This site on the ATP-binding protein of the Campylobacter molybdenum ABC transporter ModABC poses a problem of mixed chemistry. Exposed phenylalanines sit among arginines, aspartates and open stretches of loop backbone, so a binder has to cover greasy rings without stranding the polar groups beside them. We start from a helical minibinder of 69 residues. All structures and binding changes here are computed, and none is measured in the lab.

Target: MIHFHCQKSFDGFKLDLEFKINNGEFVALYGKSGSGKSTILRLLAGFDKPDSGAISSDGAIYYNKDIFLPPQKRNIGYLFQDYALFPNMSVIQNLLFAKNDIKFATELLELAELLEFQNAYPHTLSGGQKQRTALARALMRRPKILLLDEPLSALDAKLRIKLQDYLSQIHKKYNMSIILVSHDKHEIYRLANHIYEIDNGKIIQSGTPKELFLNSNLDQNINLLATILEINSQSITCEYANQIYKIPATNINKFKIGDTITLSTQISNLKVDI

Starting binder: MSISEKIMKLIKEIEKEPEENRKKILKKFLKKEKDTYVHNVLKAILSERPEFGDLFKEVSKYLEELKKQ

Computed backbone of the complex, before any changes:
């Protein structure tokens, strides 16, 4: 179990929150840009130091008033939004940089559907292939905790879904705790077991994706997470549940292809058809 | 130069040098590179390999000293 209870202040911003993560749980930190989500990841990883509080995992103290456990001893994998791949190393060489374990590197590449690209260099890879390579490298030291800082934000819709499937497979196969920083309700609903909503350095609510994102009151709107495929002057083409829809829309300048949006209608307007 | 290229160049330079010179190379890089995102990526990469533990401590110490200025 991860227990995080920290305070940190800087330049008009104050983080003060507490949360717990069960072993093998997939947790999402959800909220607006600047709410403190990335700061939480850096504090947990030991890249930054809290002003006060405590951090522990499975009885090991990562931080308190007397102890600061260095990141190398925290058993944490960290995936940045940037891929951080070494351009003059092949796919397999990038993995082996983290740890020289060819058997495990091969296993991770098979799972990532990258085994045939093991001798390829990063510049030859698609964005999704680069992300899966970087994720596989983060796993090479067999972390108990995997920290993901908006790992899918730079990918188009199809590549995001493929990486989401890969993350789900990793989570099931290696039974690690995952903390995902995201503002994408669709991705969180697909992947996470629990959500902490963060605003101005505080947890403002928490629960399962069903509790926070699912609306079942017939008099309320149904909110469906969909991915934008095309934007037209008076409509948006999007994907929901492996189907493509053209939806009337205004204020289209606020949207971009690949965004996850909420489609809204009253639940009473929907019919189940077989 | 991309973040990956900056850091890979630094890691190659450090690996070529005896241990007593590595901290000097690292401090020179940190004086030149001001981007905190690059600093955080560097910390993460140094934390991947146990033999870089001393270098990680130097990065953290130097960056804390800069905050006091």
């Amino acid at each position: 179990m991860i227990h995080f209870h920290c305070q940190k202040s800087f330049d008009g911003f104050k983080l003060d929150l507490e949360f717990k993560i069960n072993n093998g749980e997939f947790v999402a930190l959800y909220g607006k840009s600047g709410s403190g989500k990335s700061t939480i990841l850096r504090l947990l990883a030991g890249f930054d130091k809290p002003d006060s509080g405590a951090i522990s995992s499975d009885g090991a103290i990562y931080y308190n008033k007397d102890i600061f456990l260095p990141p190398q001893k925290r058993n944490i994998g960290y995936l940045f939004q940037d891929y951080a791949l070494f351009p003059n190393m092949s796919v397999i060489q990038n993995l082996l940089f983290a740890k020289n374990d060819i058997k495990f590197a091969t296993e991770l590449l098979e799972l990532a559907e990258l085994l045939e690209f093991q001798n390829a260099y990063p510049h030859t890879l698609s964005g999704g292939q680069k992300q899966r390579t970087a994720l596989a490298r983060a796993l090479m030291r067999r972390p108990k905790i995997l920290l993901l800082d908006e790992p899918l934000s730079a990918l188009d819709a199809k590549l995001r879904i493929k990486l989401q499937d890969y993350l789900s497979q990793i989570h099931k196969k290696y039974n690690m705790s995952i903390i995902l920083v995201s503002h994408d309700k669709h991705e969180i609903y697909r992947l996470a077991n629990h959500i902490y909503e963060i605003d101005n350095g505080k947890i403002i609510q928490s629960g399962t994706p069903k509790e926070l994102f699912l609306n079942s009151n017939l008099d309320q709107n149904i909110n469906l997470l969909a991915t934008i495929l095309e934007i037209n002057s008076q409509s948006i083409t999007c994907e929901y549940a492996n189907q493509i829809y053209k939806i009337p829309a205004t204020n289209i300048n606020k949207f971009k292809i690949g965004d996850t949006i909420t489609l809204s209608t009253q639940i009473s307007n929907l019919k189940v058809d077989i | 130069m991309s973040i990956s290229e900056k850091i890979m160049k630094l890691i190659k330079e450090i690996e070529k040098e005896p241990e007593e010179n590595r901290k000097k190379i690292l401090k020179k890089f940190l004086k030149k590179e001001k981007d905190t995102y690059v600093h955080n990526v560097l910390k993460a990469i140094l934390s991947e390999r146990p033999e870089f533990g001393d270098l990680f401590k130097e990065v953290s110490k130097y960056l804390e000293e800069l905050k006091k200025q």

## Ala44 and Glu48

Engineered into the starting binder, Ala44→Ser/Glu48→Gln is predicted to loosen binding. Ala44 rests on the target's Phe47 and Phe80, while Glu48 forms a salt bridge with its Arg137. The variant cannot be placed reliably. A hydroxyl against the rings or the lost charge could be responsible, and we keep the starting design.

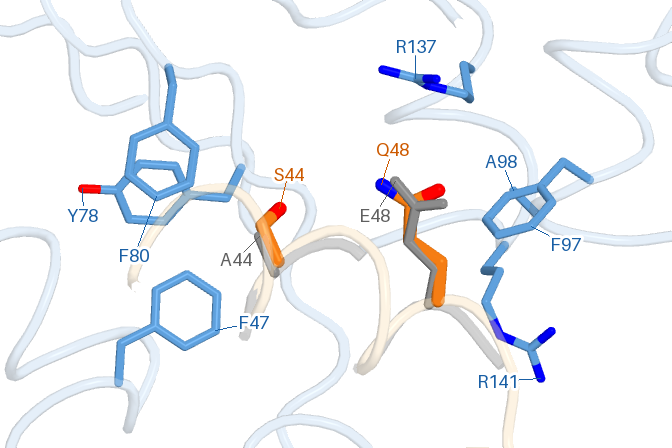
Ala44→Ser/Glu48→Gln near the target's Phe47, Phe80 and Arg137, with old side chains gray, new ones orange and target residues blue. In every panel, a dashed line is a polar contact in that particular model; the text goes by what most predictions agree on, which may be fewer bonds.

## Met8 and Ala44

The Met8→Asp/Ala44→Val variant shows poorer predicted binding and is dropped. Met8, on the first helix, lies along the target's loop from Phe86 to Met89. Aspartate would put a short, charged group there, while valine adds bulk beside the target's Phe47 and Phe80. With no dependable model of the complex, we cannot apportion blame.

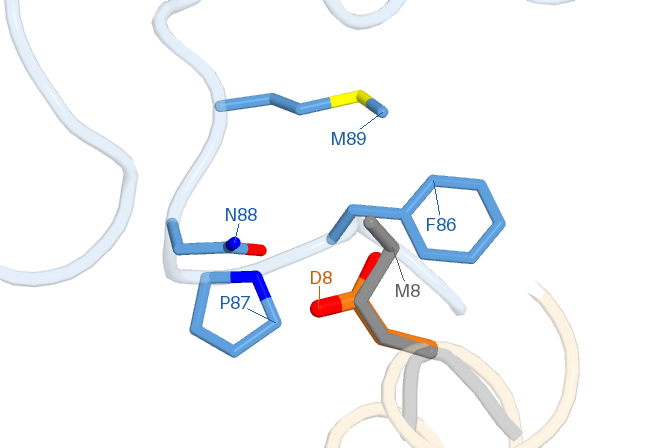
Met8→Asp, laid onto the earlier design's pose, beside target residues Phe86 to Met89.

## Asn40

Predicted affinity for the Asn40→Tyr variant goes up. On the third helix, asparagine touches only the target's Phe80. Tyrosine also reaches its Arg42, Phe47 and Asp48, hydrogen bonding to the last. A ring with a polar tip plausibly suits this border between aromatic and charged residues, and this becomes the best design so far.

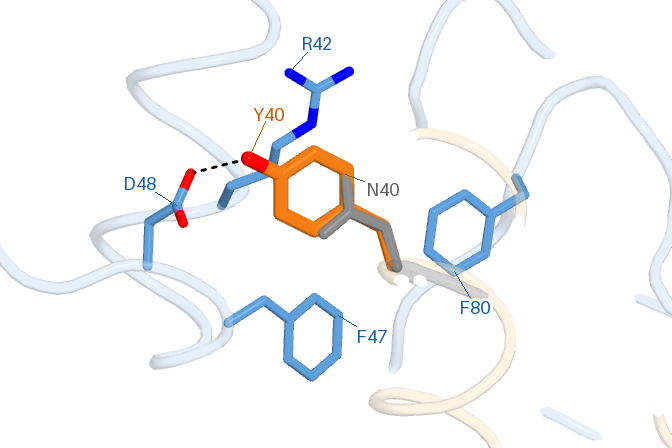
Asn40→Tyr among the target's Arg42, Phe47, Asp48 and Phe80.

## Met8, Val41, Lys43 and Ala44

Carrying Met8→Gln/Val41→His/Lys43→Gln/Ala44→Val, the binder is expected to attach more firmly. Gln8 stays on the target's Phe86 loop and adds a hydrogen bond to the Asn88 backbone. His41 extends valine's contact with the target's Phe80 to Asp82, Tyr83 and Ala84.

Gln43 keeps lysine's hydrogen bond to the target's Phe47 backbone and adds one to Arg42, a neighbor that should prefer an amide to another positive charge. Val44 stays against the target's Phe47 and trades Phe80 for Tyr78. All four carry forward with shared credit, so valine at 44 is tolerated in this company.

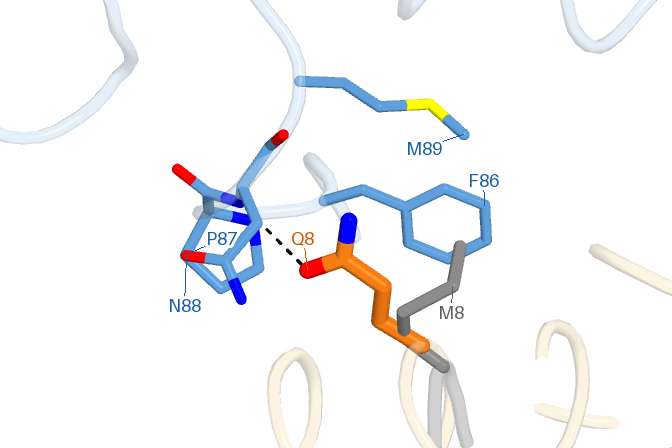
Met8→Gln beside the target's Phe86, Pro87, Asn88 and Met89.

## Glu5 and Gln43

Relative to the best design so far, Glu5→Asp/Gln43→Pro is predicted to strongly disfavor complex formation, and is discarded. Glu5 only grazes the target's Pro87, whereas Gln43 bonds to its Arg42 and Phe47. No convincing complex emerges. Proline is the likelier culprit, since it removes the side-chain amide and tends to disrupt a helix.

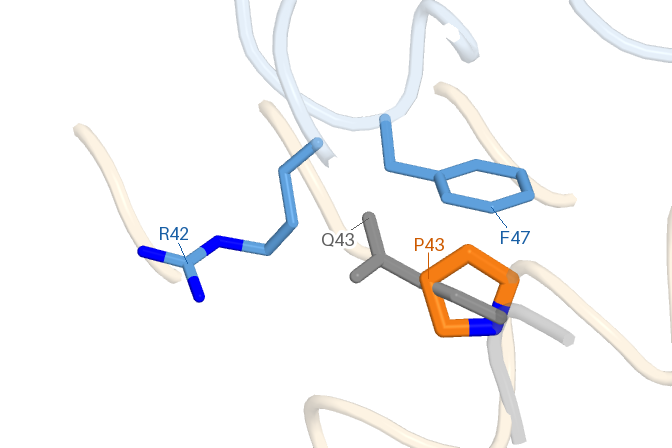
Gln43→Pro beside the target's Arg42 and Phe47.

## Leu46

The Leu46→Val variant's affinity is estimated to be far lower than that of the best design so far, so leucine stays. It merely brushes the target's Gln72, and valine makes no consistent contact. Neighboring contacts shift, including the loss of Glu48's packing on the target's Ala98 and Arg137, but these hardly explain so large a drop. Perhaps the β-branched valine unsettles the third helix.

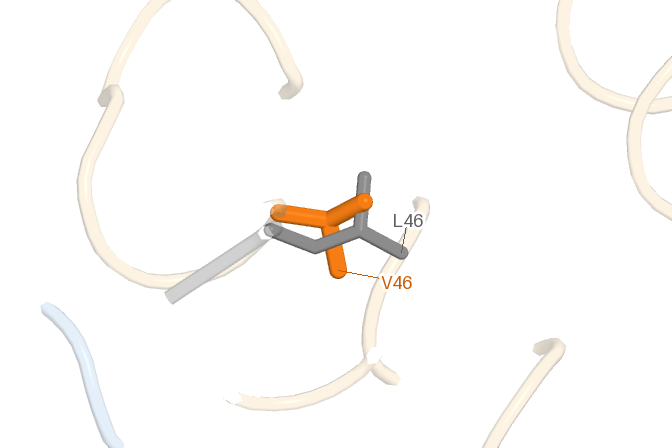
Leu46→Val, with no target residue near enough to draw.

## Gln8 and Gln43

Engineered into the best design so far, Gln8→Asp/Gln43→Met loosens predicted binding sharply. Asp8 still hydrogen bonds to the target's Asn88, but glutamine's backbone bond and packing there are gone. Met43 leans on the target's Phe47 and can make neither of Gln43's hydrogen bonds. Both changes sacrifice bonds to target backbone, which may explain the cost, and both glutamines stay.

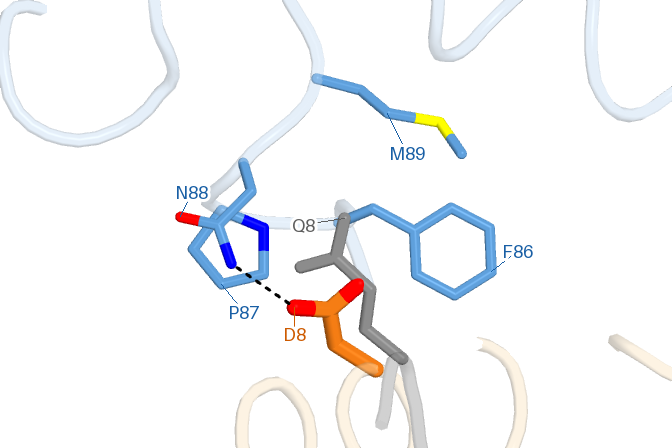
Gln8→Asp against target residues Phe86 to Met89.

## Ile45 and Pro50

The Ile45→Leu/Pro50→Asp variant shows poorer binding in the model. Ile45 spans the target's Phe86 and Phe97, while leucine reaches only Phe86. In the following binder loop, Asp50 replaces proline's packing on the target's Arg141 with a salt bridge. The new charge pair apparently cannot offset the lost packing or a looser loop, and neither mutation is kept.

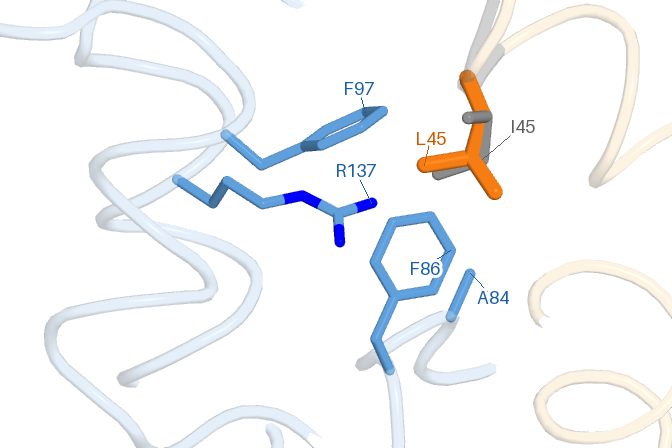
Ile45→Leu near the target's Ala84, Phe86, Phe97 and Arg137.

## Ile7

Predicted affinity for the Ile7→Leu variant rises, and leucine is adopted. Oddly, it makes less contact with the target's Phe86 than isoleucine does, but the binder's Ile11 now packs on that ring. The benefit may be indirect, coming from a better seating of the first helix.

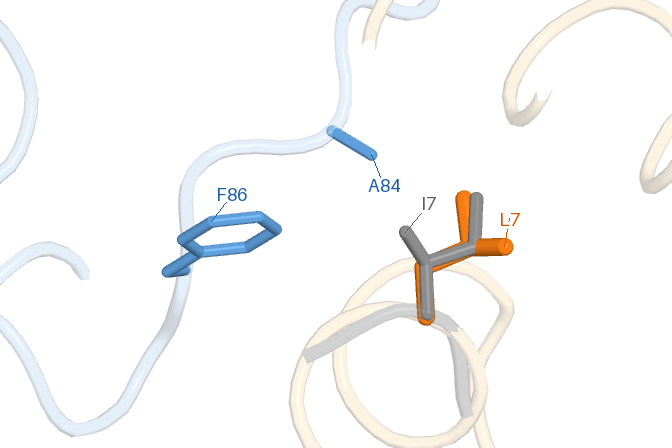
Ile7→Leu near the target's Ala84 and Phe86.

## Ile11, Gln43, Leu46 and Lys67

Carrying Ile11→Ala/Gln43→Pro/Leu46→Arg/Lys67→Arg, the binder is expected to attach far less firmly, and its placement becomes uncertain. Alanine removes much of the side chain covering the target's Phe86 and Phe97, and proline again interrupts the third helix. Arg46 adds charge near the target's Gln72, while Arg67 alters the salt bridge partner of its Asp48. There are too many suspects to choose among, and none is retained.

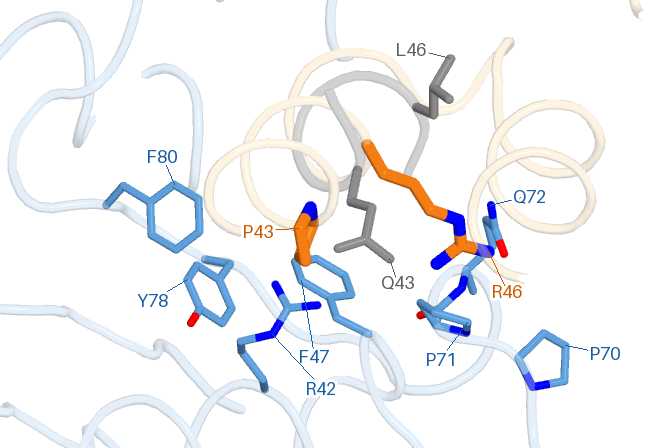
Gln43→Pro/Leu46→Arg, laid onto the earlier design's pose, near the target's Arg42, Phe47 and Gln72.

## His41, Ile45, Glu48 and Arg49

Relative to the best design so far, His41→Ala/Ile45→Leu/Glu48→His/Arg49→Leu seems in the model to strongly disfavor the complex, and is set aside. The original residues form a strip running from the target's Phe80 and Asp82, across Phe86 and Phe97, to Ala98 and Arg137. No reliable arrangement is found, perhaps because so much of that strip changes at once.

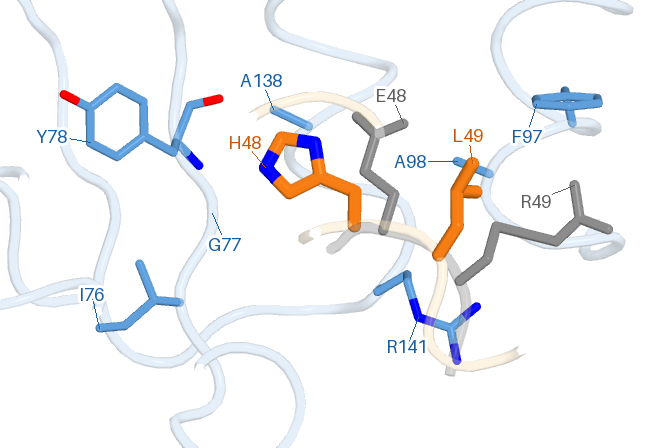
Glu48→His/Arg49→Leu near the target's Phe97, Ala98 and Arg141.

## Ser4 and Ser47

The Ser4→Lys/Ser47→Leu variant's affinity is estimated to be lower than that of the best design so far. Lys4 keeps serine's contact with the target's Ala84, and Leu47 adds the target's Pro71 to the existing contact with its Phe47. Elsewhere, though, Gln8 leaves the target's Pro87, Ile11 leaves its Phe86, and Arg49 loses a hydrogen bond to its Phe97 backbone. The extra bulk may nudge the binder out of register, so both serines remain.

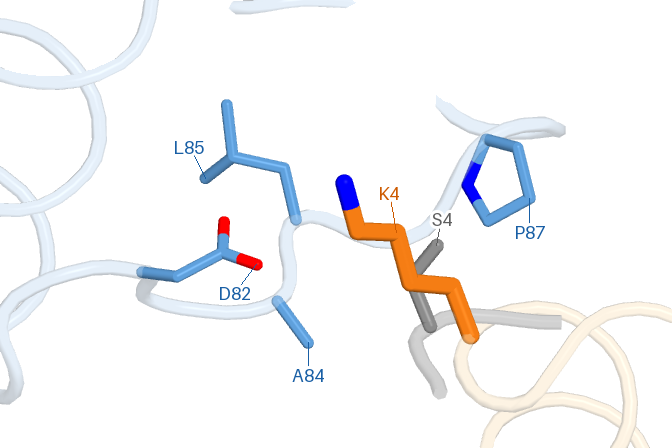
Ser4→Lys near the target's Asp82, Ala84, Leu85 and Pro87.

## Arg49

Engineered into the best design so far, Arg49→Tyr is predicted to loosen binding greatly, leaving no trustworthy model of the complex. From the loop after the third helix, arginine packs on the target's Phe97 and Ala98 and hydrogen bonds to the Phe97 backbone. A rigid ring probably cannot reproduce that combination of flexible stem and polar tip. Arginine stays.

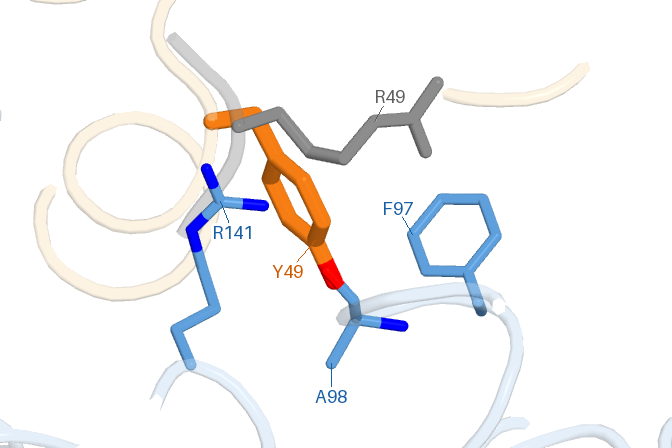
Arg49→Tyr beside the target's Phe97, Ala98 and Arg141.

## Leu7, Lys12, Tyr40 and Glu48

The Leu7→Ile/Lys12→Glu/Tyr40→Phe/Glu48→Lys variant shows much poorer predicted binding and is dropped. It undoes the helpful change at 7, reverses a charge skimming the target's Asn88, and removes Tyr40's hydroxyl. Lys48 would also put a positive charge where glutamate pairs with the target's Arg137. Repulsion is a reasonable guess, but the variant cannot be positioned well enough to tell.

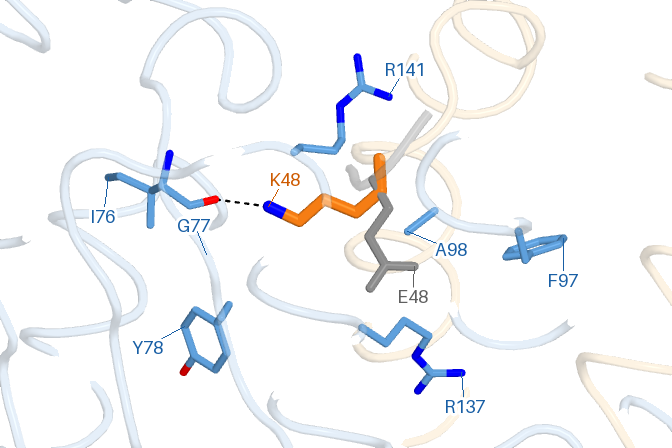
Glu48→Lys near the target's Phe97, Ala98, Arg137 and Arg141.

## Glu48 and Gly53

Predicted affinity for the Glu48→Phe/Gly53→Ala variant goes up, and both mutations carry forward. Phe48 gives up the salt bridge and packs on the target's Phe97, Ala98 and Arg137, so an acid is dispensable here. A large nonpolar ring may fill this recess better than glutamate, glutamine, histidine or lysine. Ala53, like glycine, only skims the target's Gln72, but it could contribute by steadying the fourth helix.

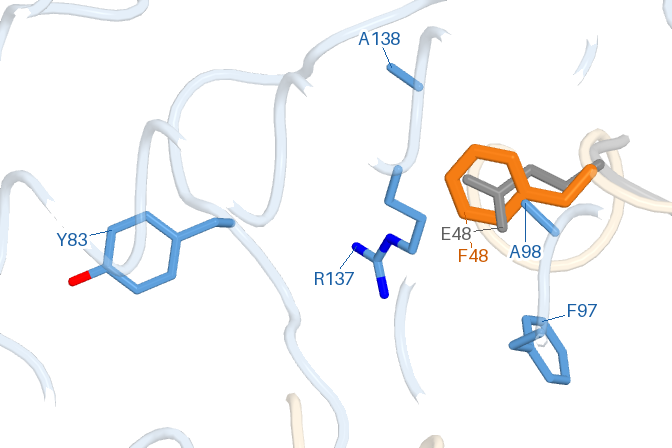
Glu48→Phe among the target's Tyr83, Phe97, Ala98, Arg137 and Ala138.

## His39 and Phe56

Carrying His39→Tyr/Phe56→Ile, the binder is expected to attach more firmly, and both mutations are kept. Neither residue at 39 touches the target consistently. Ile56, on the fourth helix, retains phenylalanine's contact with the target's Pro71 but loses the one with its Phe47. The contacts do not account for this gain.

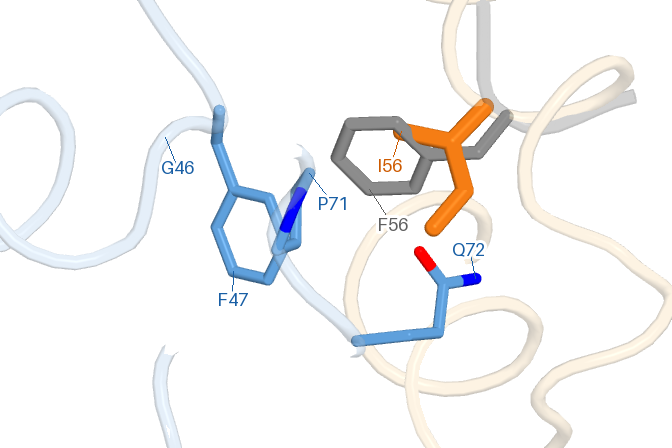
Phe56→Ile near the target's Phe47, Pro71 and Gln72.

## What the target wants

That variant is the best overall, with a confidently modelled interface and much stronger predicted binding than the start.

Final binder: MSISEKLQKLIKEIEKEPEENRKKILKKFLKKEKDTYVYYHLQVILSFRPEFADLIKEVSKYLEELKKQ

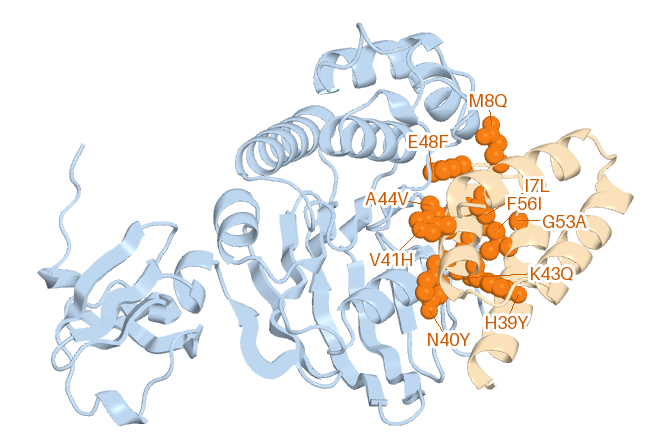
The final complex, with the target pale blue, the binder pale orange and side chains that differ from the start as orange spheres.

The predictions favor nonpolar cover for the target's rings. The binder's Ile11 and Ile45 span the target's Phe86 and Phe97, with Leu7 nearby. Val44 meets the target's Phe47 and Tyr78, and Phe48 lies against its Phe97, Ala98 and Arg137. Around the target's Phe80, rings with polar groups are preferred, as with the binder's Tyr40 and His41.

At the edges, the predictions favor long side chains that can both pack and hydrogen bond to target backbone: the binder's Gln8, Gln43 and Arg49 engage the target's Asn88, Phe47 and Phe97, respectively. Salt bridges appear less decisive than fit.

The clearest changes to avoid are valine at binder position 46 and tyrosine at 49, each very costly alone in the predictions. Aspartate at 8, proline at 43, leucine at 45, lysine at 48 and added bulk at 4 and 47 also look unfavorable, though each was tried only alongside other mutations.